# Substitutions in a nanobody designed against a Flavobacteriaceae thioesterase superfamily protein

The target was a thioesterase superfamily protein from Flavobacteriaceae.

Target sequence: MGTFKLELKLRIDWGDLDMYRHVNNLSFMRFMQSGRVNLWEATGLHKMYAEKNKGAMLVATHCDFKKALYYPGSAIVKTRIAEVGNKSFKIEHHIFDDQNQLCALGNDVSVFYDFSENKTLPIPEDLREILSRY

Starting nanobody (VHH), numbered sequentially along the chain: QWQLVESGGGLVQAGGSLRLSCTASGFTVSKFVIGWYRQTAGNEREWVAFIIGDDFKIYADSVKGRFTISRDNAKNTVYLQMNSLKPEDTAVYYCAAFYPGASDESWGQGTPVTVSS

Co-folded model of the target and the binder:
Amino acid sequence: MGTFKLELKLRIDWGDLDMYRHVNNLSFMRFMQSGRVNLWEATGLHKMYAEKNKGAMLVATHCDFKKALYYPGSAIVKTRIAEVGNKSFKIEHHIFDDQNQLCALGNDVSVFYDFSENKTLPIPEDLREILSRY
Amino acid sequence: QWQLVESGGGLVQAGGSLRLSCTASGFTVSKFVIGWYRQTAGNEREWVAFIIGDDFKIYADSVKGRFTISRDNAKNTVYLQMNSLKPEDTAVYYCAAFYPGASDESWGQGTPVTVSS
């Protein structure tokens, strides 16, 4: 249960809203995606994919909606590594509003994957060390 | 066209077992990430289990040790063996598939499972 080392502040835009001016549930999923990409960039997983066709593959995601987000405002996405297995790792996202109220809890399962060979890989020791810091 | 056809749902007593099947047509199950979600009334779908590529398997904590996912490549079918069923396992179970790295996913129609006490 580590602290959150990664944080994004995302502006809420017109395209994030439903007809009742609440942030729609699909936008929460996009906010979680932004948090994941931020983690991929911080850990070098994005670069491994671009250069070696190996990287994190999202397998499962869940979002527990606690409180509505509204325009105008921001979504504050905090992301961390919750667990590192042999070939998989779990990611947690907490999404807050501008008043630091919890609006959503997200959980992901990702695997280290070879997109050329179409198979899962053990997490390399150097990547495991990097993931342990987040 | 890609299709997923689910079967095996039904009514079962607590402590009992069911095996769900998901048969794919139009694509090869061994090349896809395939798994199961479930949904109770008024709630979002939650993931249950997935089987990936070279037979790597992932389970939700709530079902680990009780449910087993498996794949039969010859029949192009993925199974969910559900043992030690509890009333809280009552849900509509959906099969889902996606190609690694793609954003598109395919879903089955859902098969209801009711676990009575």

All structures and binding effects described here were computed, and none was measured.

## 1. K31Y

The K31Y substitution, in CDR1 of the nanobody, made predicted binding far weaker than that of the starting design. K31 had made no consistent contact with the target, and with tyrosine in its place the complex could not be modelled reliably, so the contacts did not explain the loss. The starting sequence remained the working design, the best so far and the parent of the next variant.

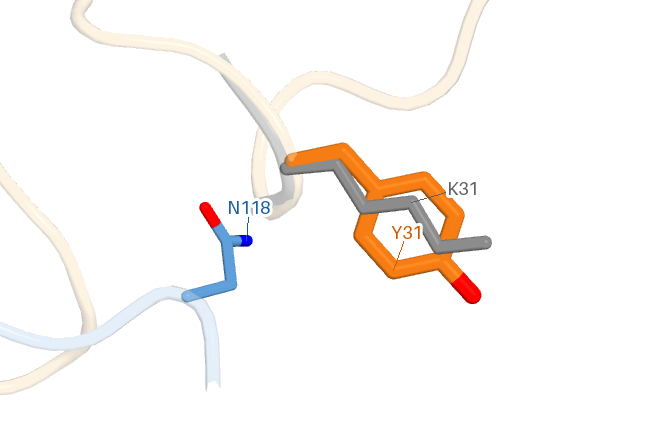
K31Y laid onto the starting pose near target N118, with the old side chain in gray, the new one in orange and the target in blue. Here and below, any dashes link polar atoms that lie close in one sampled model; only those that persist from model to model count as bonds in the text.

## 2. F56I and P100E

Combining F56I in CDR2 with P100E in CDR3 gave much weaker predicted binding. F56 had rested against target K87, S88, V111 and T120, and P100 against target M57, Y113 and F115. The variant had no dependable binding mode. Removing a broad aromatic face or placing a charge beside nonpolar side chains could each have been costly, but the two effects could not be separated.

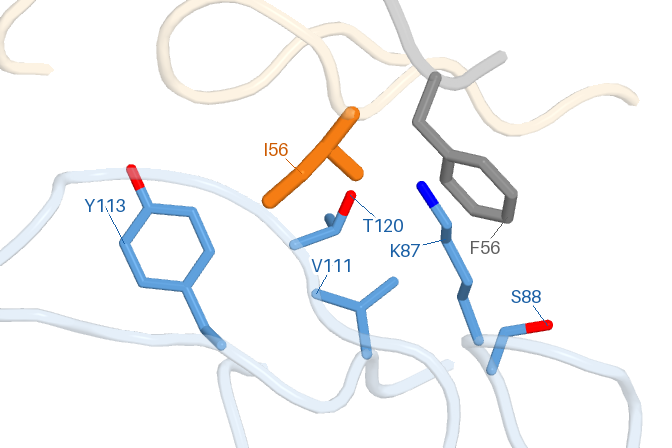
F56I with target K87, S88, V111, Y113 and T120.

## 3. F50D and I58M

Predicted binding was far weaker with the CDR2 pair F50D and I58M. In the working design, F50 covered target V59 and A60 while I58 met target V59 and V109, all small nonpolar residues on strands. The variant's placement was uncertain. Burying an aspartate there would probably be unfavorable, although the more flexible methionine may also have contributed.

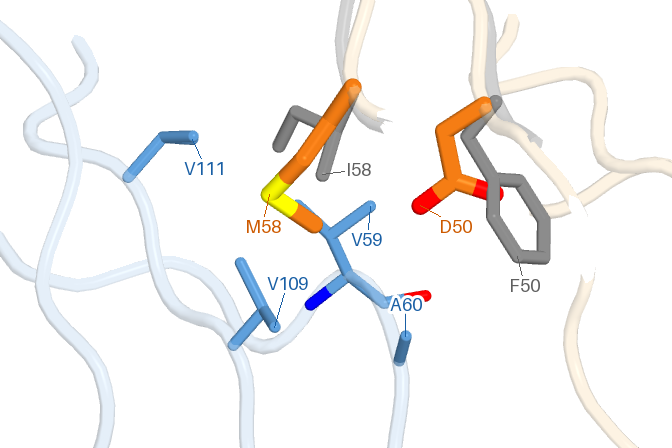
F50D and I58M laid onto the earlier pose, with target V59, A60, V109 and V111.

## 4. F32Y

F32Y added a hydroxyl group in CDR1 and greatly weakened predicted binding. F32 had no persistent partner on the target, and the variant yielded no trustworthy complex. An indirect effect on the loop's shape was possible, but the contacts offered no explanation.

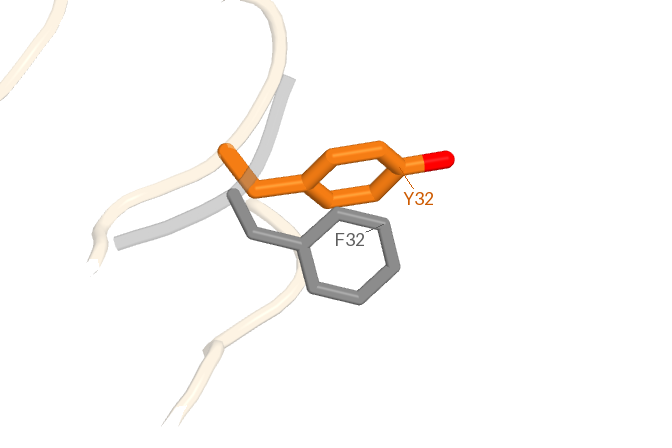
F32Y, with no target residue close enough to be drawn.

## 5. K31V and I52Y

The variant carrying K31V in CDR1 and I52Y in CDR2 was predicted to bind far more weakly. K31 had lacked a steady contact, whereas I52 had sat among target V59, V111, Y113 and T120. Tyrosine may have been too bulky for that space. However, no reliable pose emerged, and position 31 had already proved sensitive to a substitution on its own.

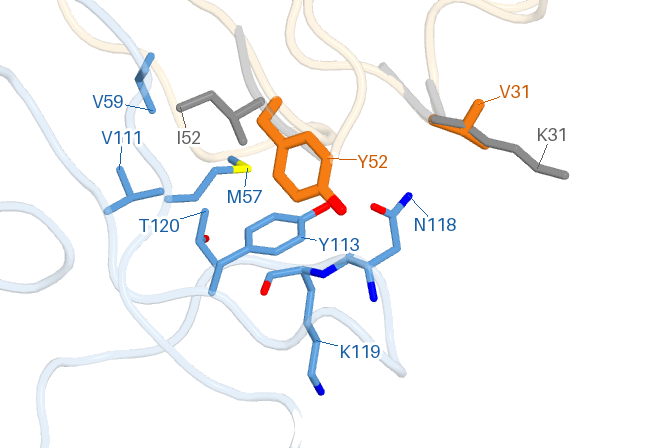
K31V and I52Y laid onto the earlier pose, with target residues including M57, V59, V111, Y113 and T120.

## 6. F50Y

With F50Y alone in CDR2, predicted binding became much weaker. The phenylalanine ring had lain against target V59 and A60, and the tyrosine variant could not be positioned with confidence. Because the two side chains differ only by a hydroxyl, this patch appeared to tolerate added polarity or length poorly.

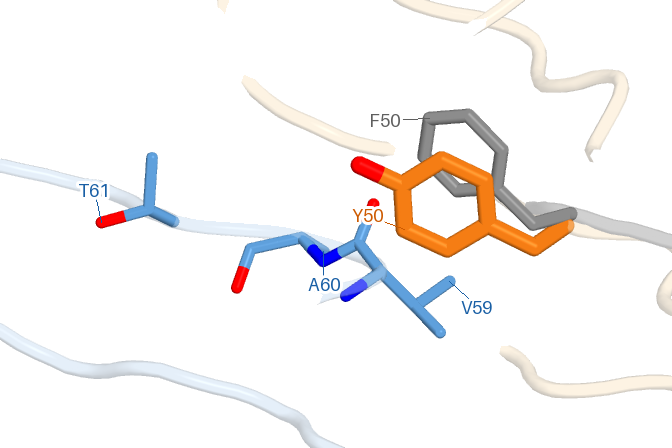
F50Y laid onto the earlier pose, with target V59, A60 and T61.

## 7. G53P

Replacing G53 in CDR2 with proline made predicted binding far stronger. Glycine had only grazed target N118, and proline lightly brushed both N118 and Y113 of the target, a difference that seemed too small to explain the gain. Proline restricts the backbone where glycine leaves it flexible, so it may have held CDR2 in a shape suited to the target. This variant became the working design.

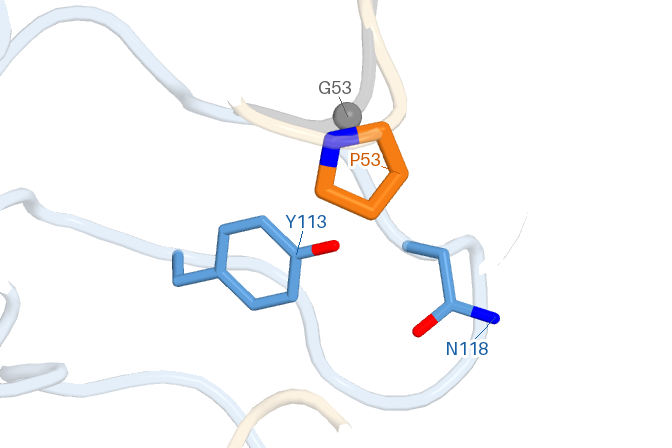
G53P with target Y113 and N118.

## 8. Y99W

Y99W, in CDR3, left predicted binding much weaker than that of the new working design. Y99 had made only glancing contact with target N118, and the variant had no well-defined pose. The larger indole ring might have disturbed CDR3, but so slight a contact did not account for the result.

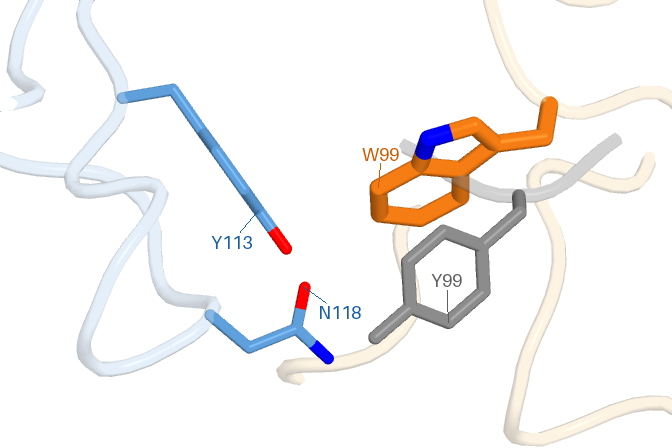
Y99W with target Y113 and N118.

## 9. F56T

Far weaker predicted binding followed the CDR2 substitution F56T. Phenylalanine had spanned target K87, V111 and T120, whereas threonine reached only T120, to which it also formed a hydrogen bond. Nearby, nanobody I52 gained contact with target V111 and lost it with V59. The new hydrogen bond apparently could not make up for the surface that the ring had covered.

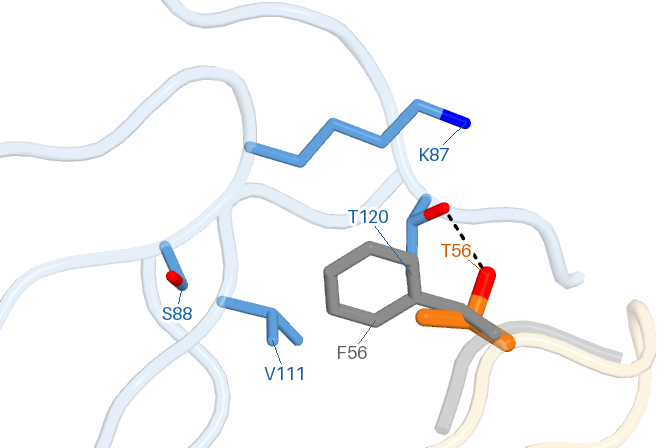
F56T with target K87, S88, V111 and T120.

## 10. I52N and F98Y

Together, I52N in CDR2 and F98Y in CDR3 sharply weakened predicted binding. I52 had been nestled against target M57, V59, Y113 and T120, while F98 had merely skimmed target L58 and V59. The variant's complex was too uncertain to interpret. A polar amide in a largely hydrophobic site was a plausible cause, although neither substitution was tested alone.

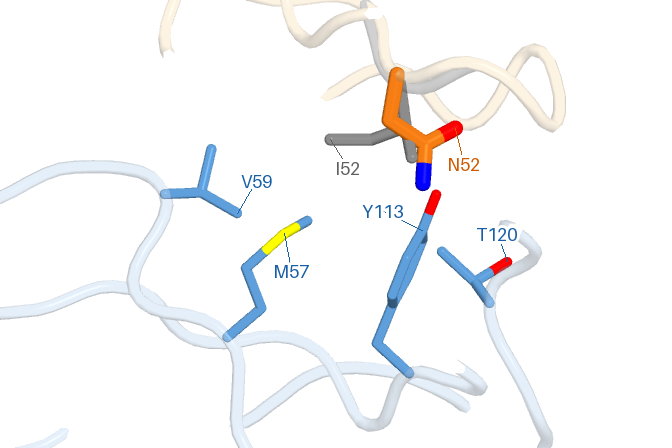
I52N laid onto the earlier pose, with target M57, V59, Y113 and T120.

## 11. I58Q

The I58Q variant, altered in CDR2, had much weaker predicted binding. Isoleucine had bridged target V59 and V109, and with glutamine no convincing binding mode was found. Valine side chains offer an amide no hydrogen-bonding partners, which suggested that this position needed a nonpolar residue.

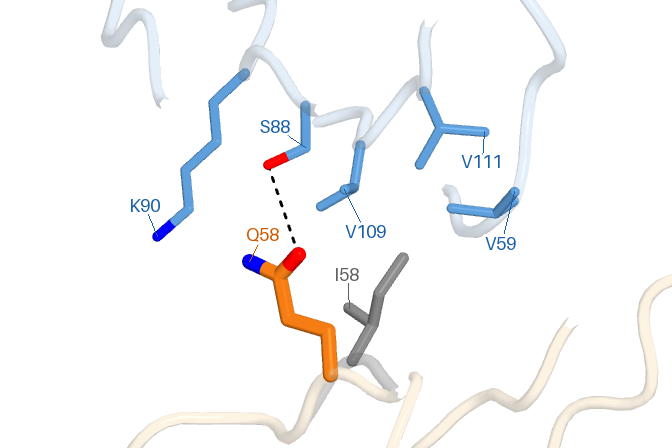
I58Q with target V59, S88, K90, V109 and V111.

## 12. F56W

Enlarging the CDR2 aromatic residue through F56W made predicted binding far weaker. F56 had fitted against target K87, V111 and T120, but the tryptophan variant could not be placed reliably. Taken with F56T, this suggested that the site favored the size and shape of phenylalanine and that aromatic character alone was insufficient.

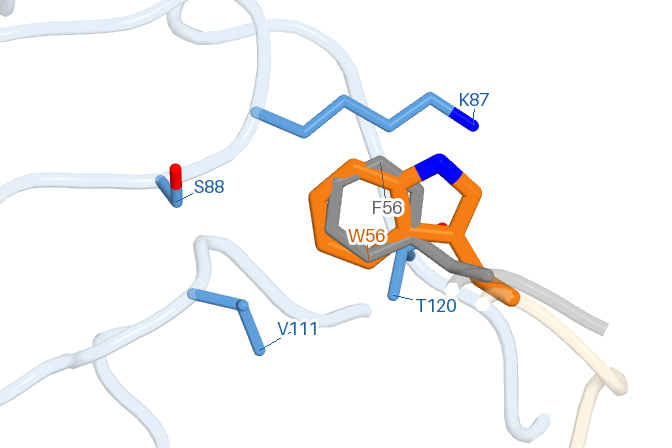
F56W with target K87, S88, V111 and T120.

## 13. I52L

Predicted binding was stronger with I52L in CDR2. Leucine kept the contacts with target M57, V59 and Y113 and exchanged the one with T120 for one with V111. The two side chains are equal in size but branch at different carbons, so leucine's shape probably suited this hydrophobic cluster better. I52L joined G53P in the working design.

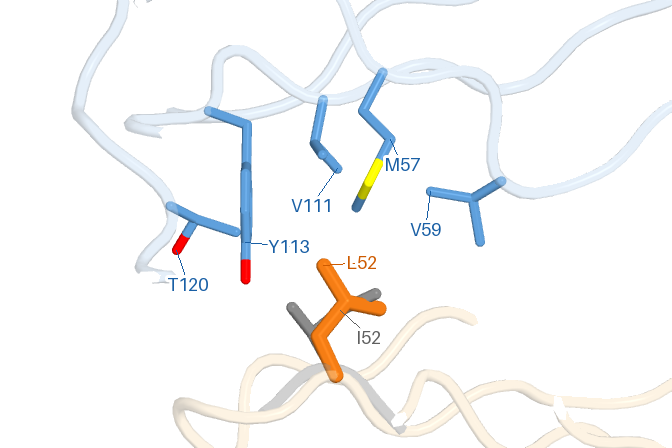
I52L with target M57, V59, V111, Y113 and T120.

## 14. L52F

At the same position, L52F weakened predicted binding. Phenylalanine still met target M57, V59 and V111 but touched T120 in place of Y113. Nanobody P53 and P100 gained contacts with target N118 and F115, respectively. However, nanobody I58 lost target V59 and V109, and framework residue E44 lost its hydrogen bond to target N25. The larger ring seemed to shift the interface at a net cost, and leucine was retained.

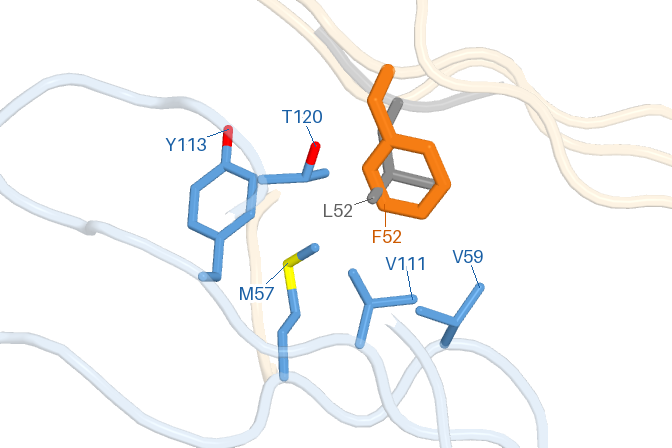
L52F with target M57, V59, V111, Y113 and T120.

## 15. F50Y

F50Y, now introduced alongside P53 and L52, gave weaker predicted binding than the working design. Tyrosine preserved the contacts with target V59 and A60 and added a hydrogen bond to the V59 backbone, but nanobody L52 lost contact with that valine. The cost of burying the hydroxyl and disturbing the neighboring packing may have outweighed the bond. Phenylalanine was thus preferred in both backgrounds.

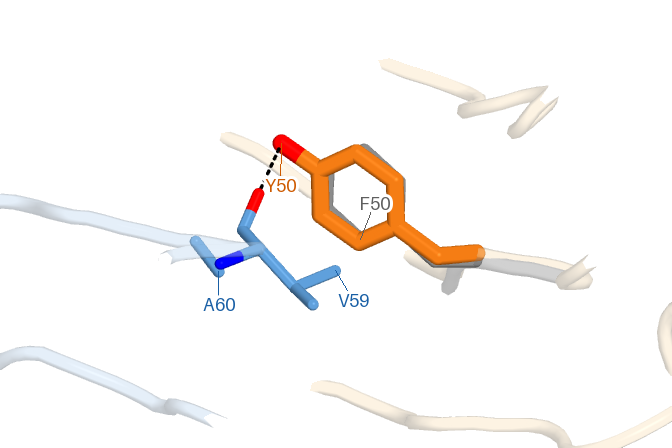
F50Y with target V59 and A60.

## 16. K57A and F98R

Pairing K57A in CDR2 with F98R in CDR3 strengthened predicted binding. Position 57 made no steady target contact as either lysine or alanine. At position 98, phenylalanine had scarcely reached target L58 and V59, whereas arginine formed hydrogen bonds to the backbone of both. A long hydrogen-bond donor suits the exposed carbonyl groups of a strand, which offered a likely explanation, although an indirect contribution from K57A could not be excluded. Both substitutions were carried forward.

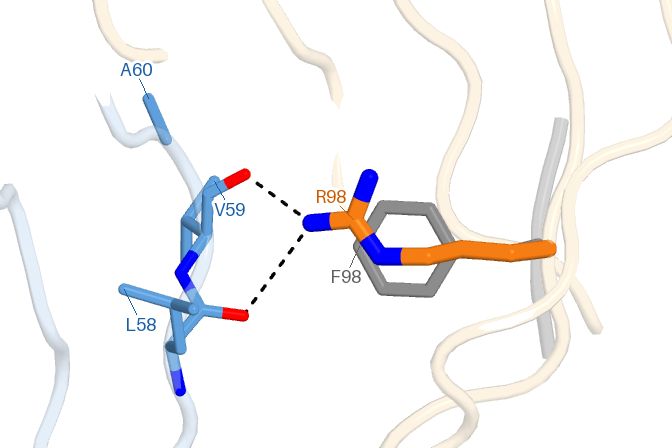
F98R with target L58, V59 and A60.

## 17. F50N and I58Y

The CDR2 substitutions F50N and I58Y produced much weaker predicted binding. N50 touched target V59 and hydrogen-bonded to its backbone but no longer covered A60. Y58 kept target V59 and traded V109 for V111. Elsewhere, nanobody V33 gained target M57, while L52 lost target Y113 and F56 lost target V111. The pair appeared to unsettle the hydrophobic packing across CDR2, though the share due to each was unknown.

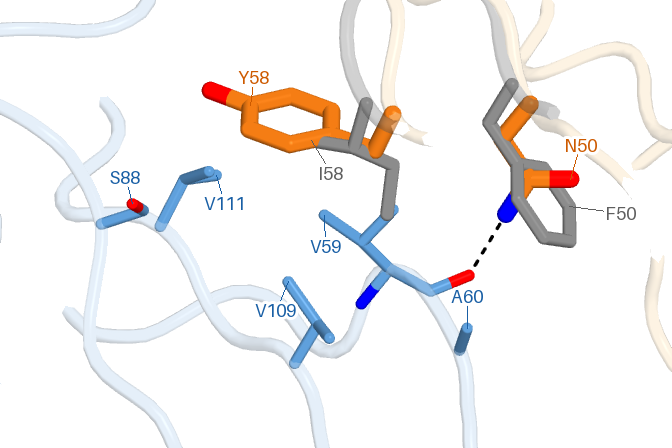
F50N and I58Y with target V59, A60, S88, V109 and V111.

## 18. P100S

With P100S in CDR3, predicted binding was weaker. Proline had pressed against target Y113, whereas serine made only faint contact with target M57, Y113 and N118. The smaller, polar residue probably gave up packing on the aromatic ring and may also have loosened the loop. Proline was kept.

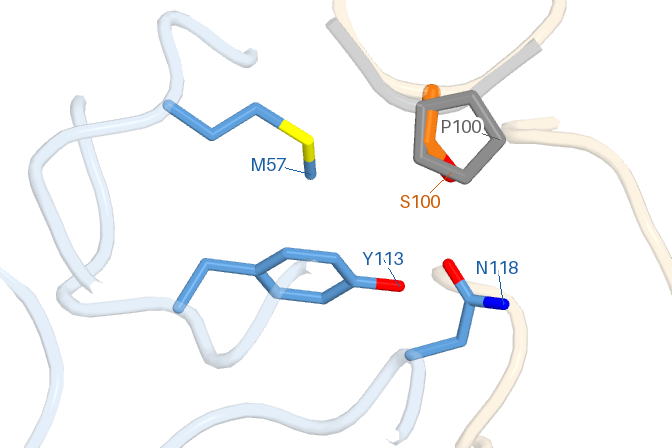
P100S with target M57, Y113 and N118.

## The resulting design and the target's preferences

The best design overall carried G53P, I52L, K57A and F98R, and its predicted binding was far stronger than that of the starting nanobody. Its interface was modelled with confidence.

Final sequence: QWQLVESGGGLVQAGGSLRLSCTASGFTVSKFVIGWYRQTAGNEREWVAFILPDDFAIYADSVKGRFTISRDNAKNTVYLQMNSLKPEDTAVYYCAARYPGASDESWGQGTPVTVSS

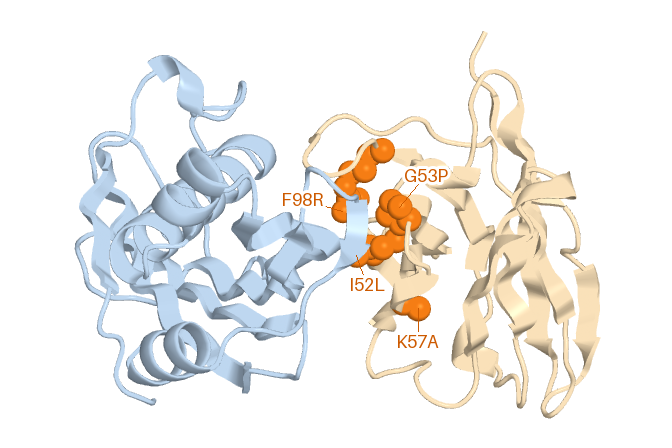
The whole final complex, with the target in pale blue, the nanobody in pale orange and the side chains that differ from the start as orange spheres.

The predictions favored a closely fitted hydrophobic CDR2 surface laid across the target's strands. Four nanobody positions carried it: phenylalanine at 50 on target V59 and A60; leucine at 52 among target M57, V59, V111 and Y113; phenylalanine at 56 against target K87, V111 and T120; and isoleucine at 58 on target V59 and V109. Proline was preferred at 53, probably for its rigidity, and at 100, where it met target Y113. Arginine at 98, assessed only together with alanine at 57, supplied hydrogen bonds to the target backbone at L58 and V59.

Several other nanobody residues completed the modelled interface, although their importance was not tested. W47 lay against target A60 and V109, D54 touched target K119 and hydrogen-bonded to T120, and E44 hydrogen-bonded to target N25. D61 formed a salt bridge with target K90, which also lay close to the like charge of nanobody K64.

The predictions disfavored polar replacements within the hydrophobic surface, even those that added a hydrogen bond, as well as rings at 52 and a larger ring at 56. They also argued against treating peripheral positions as free to vary, since K31Y, F32Y and Y99W each greatly weakened predicted binding despite little or no contact beforehand. Overall, they favored nonpolar side chains of matched size, held on a restrained loop, with hydrogen bonds added only where that packing stayed intact.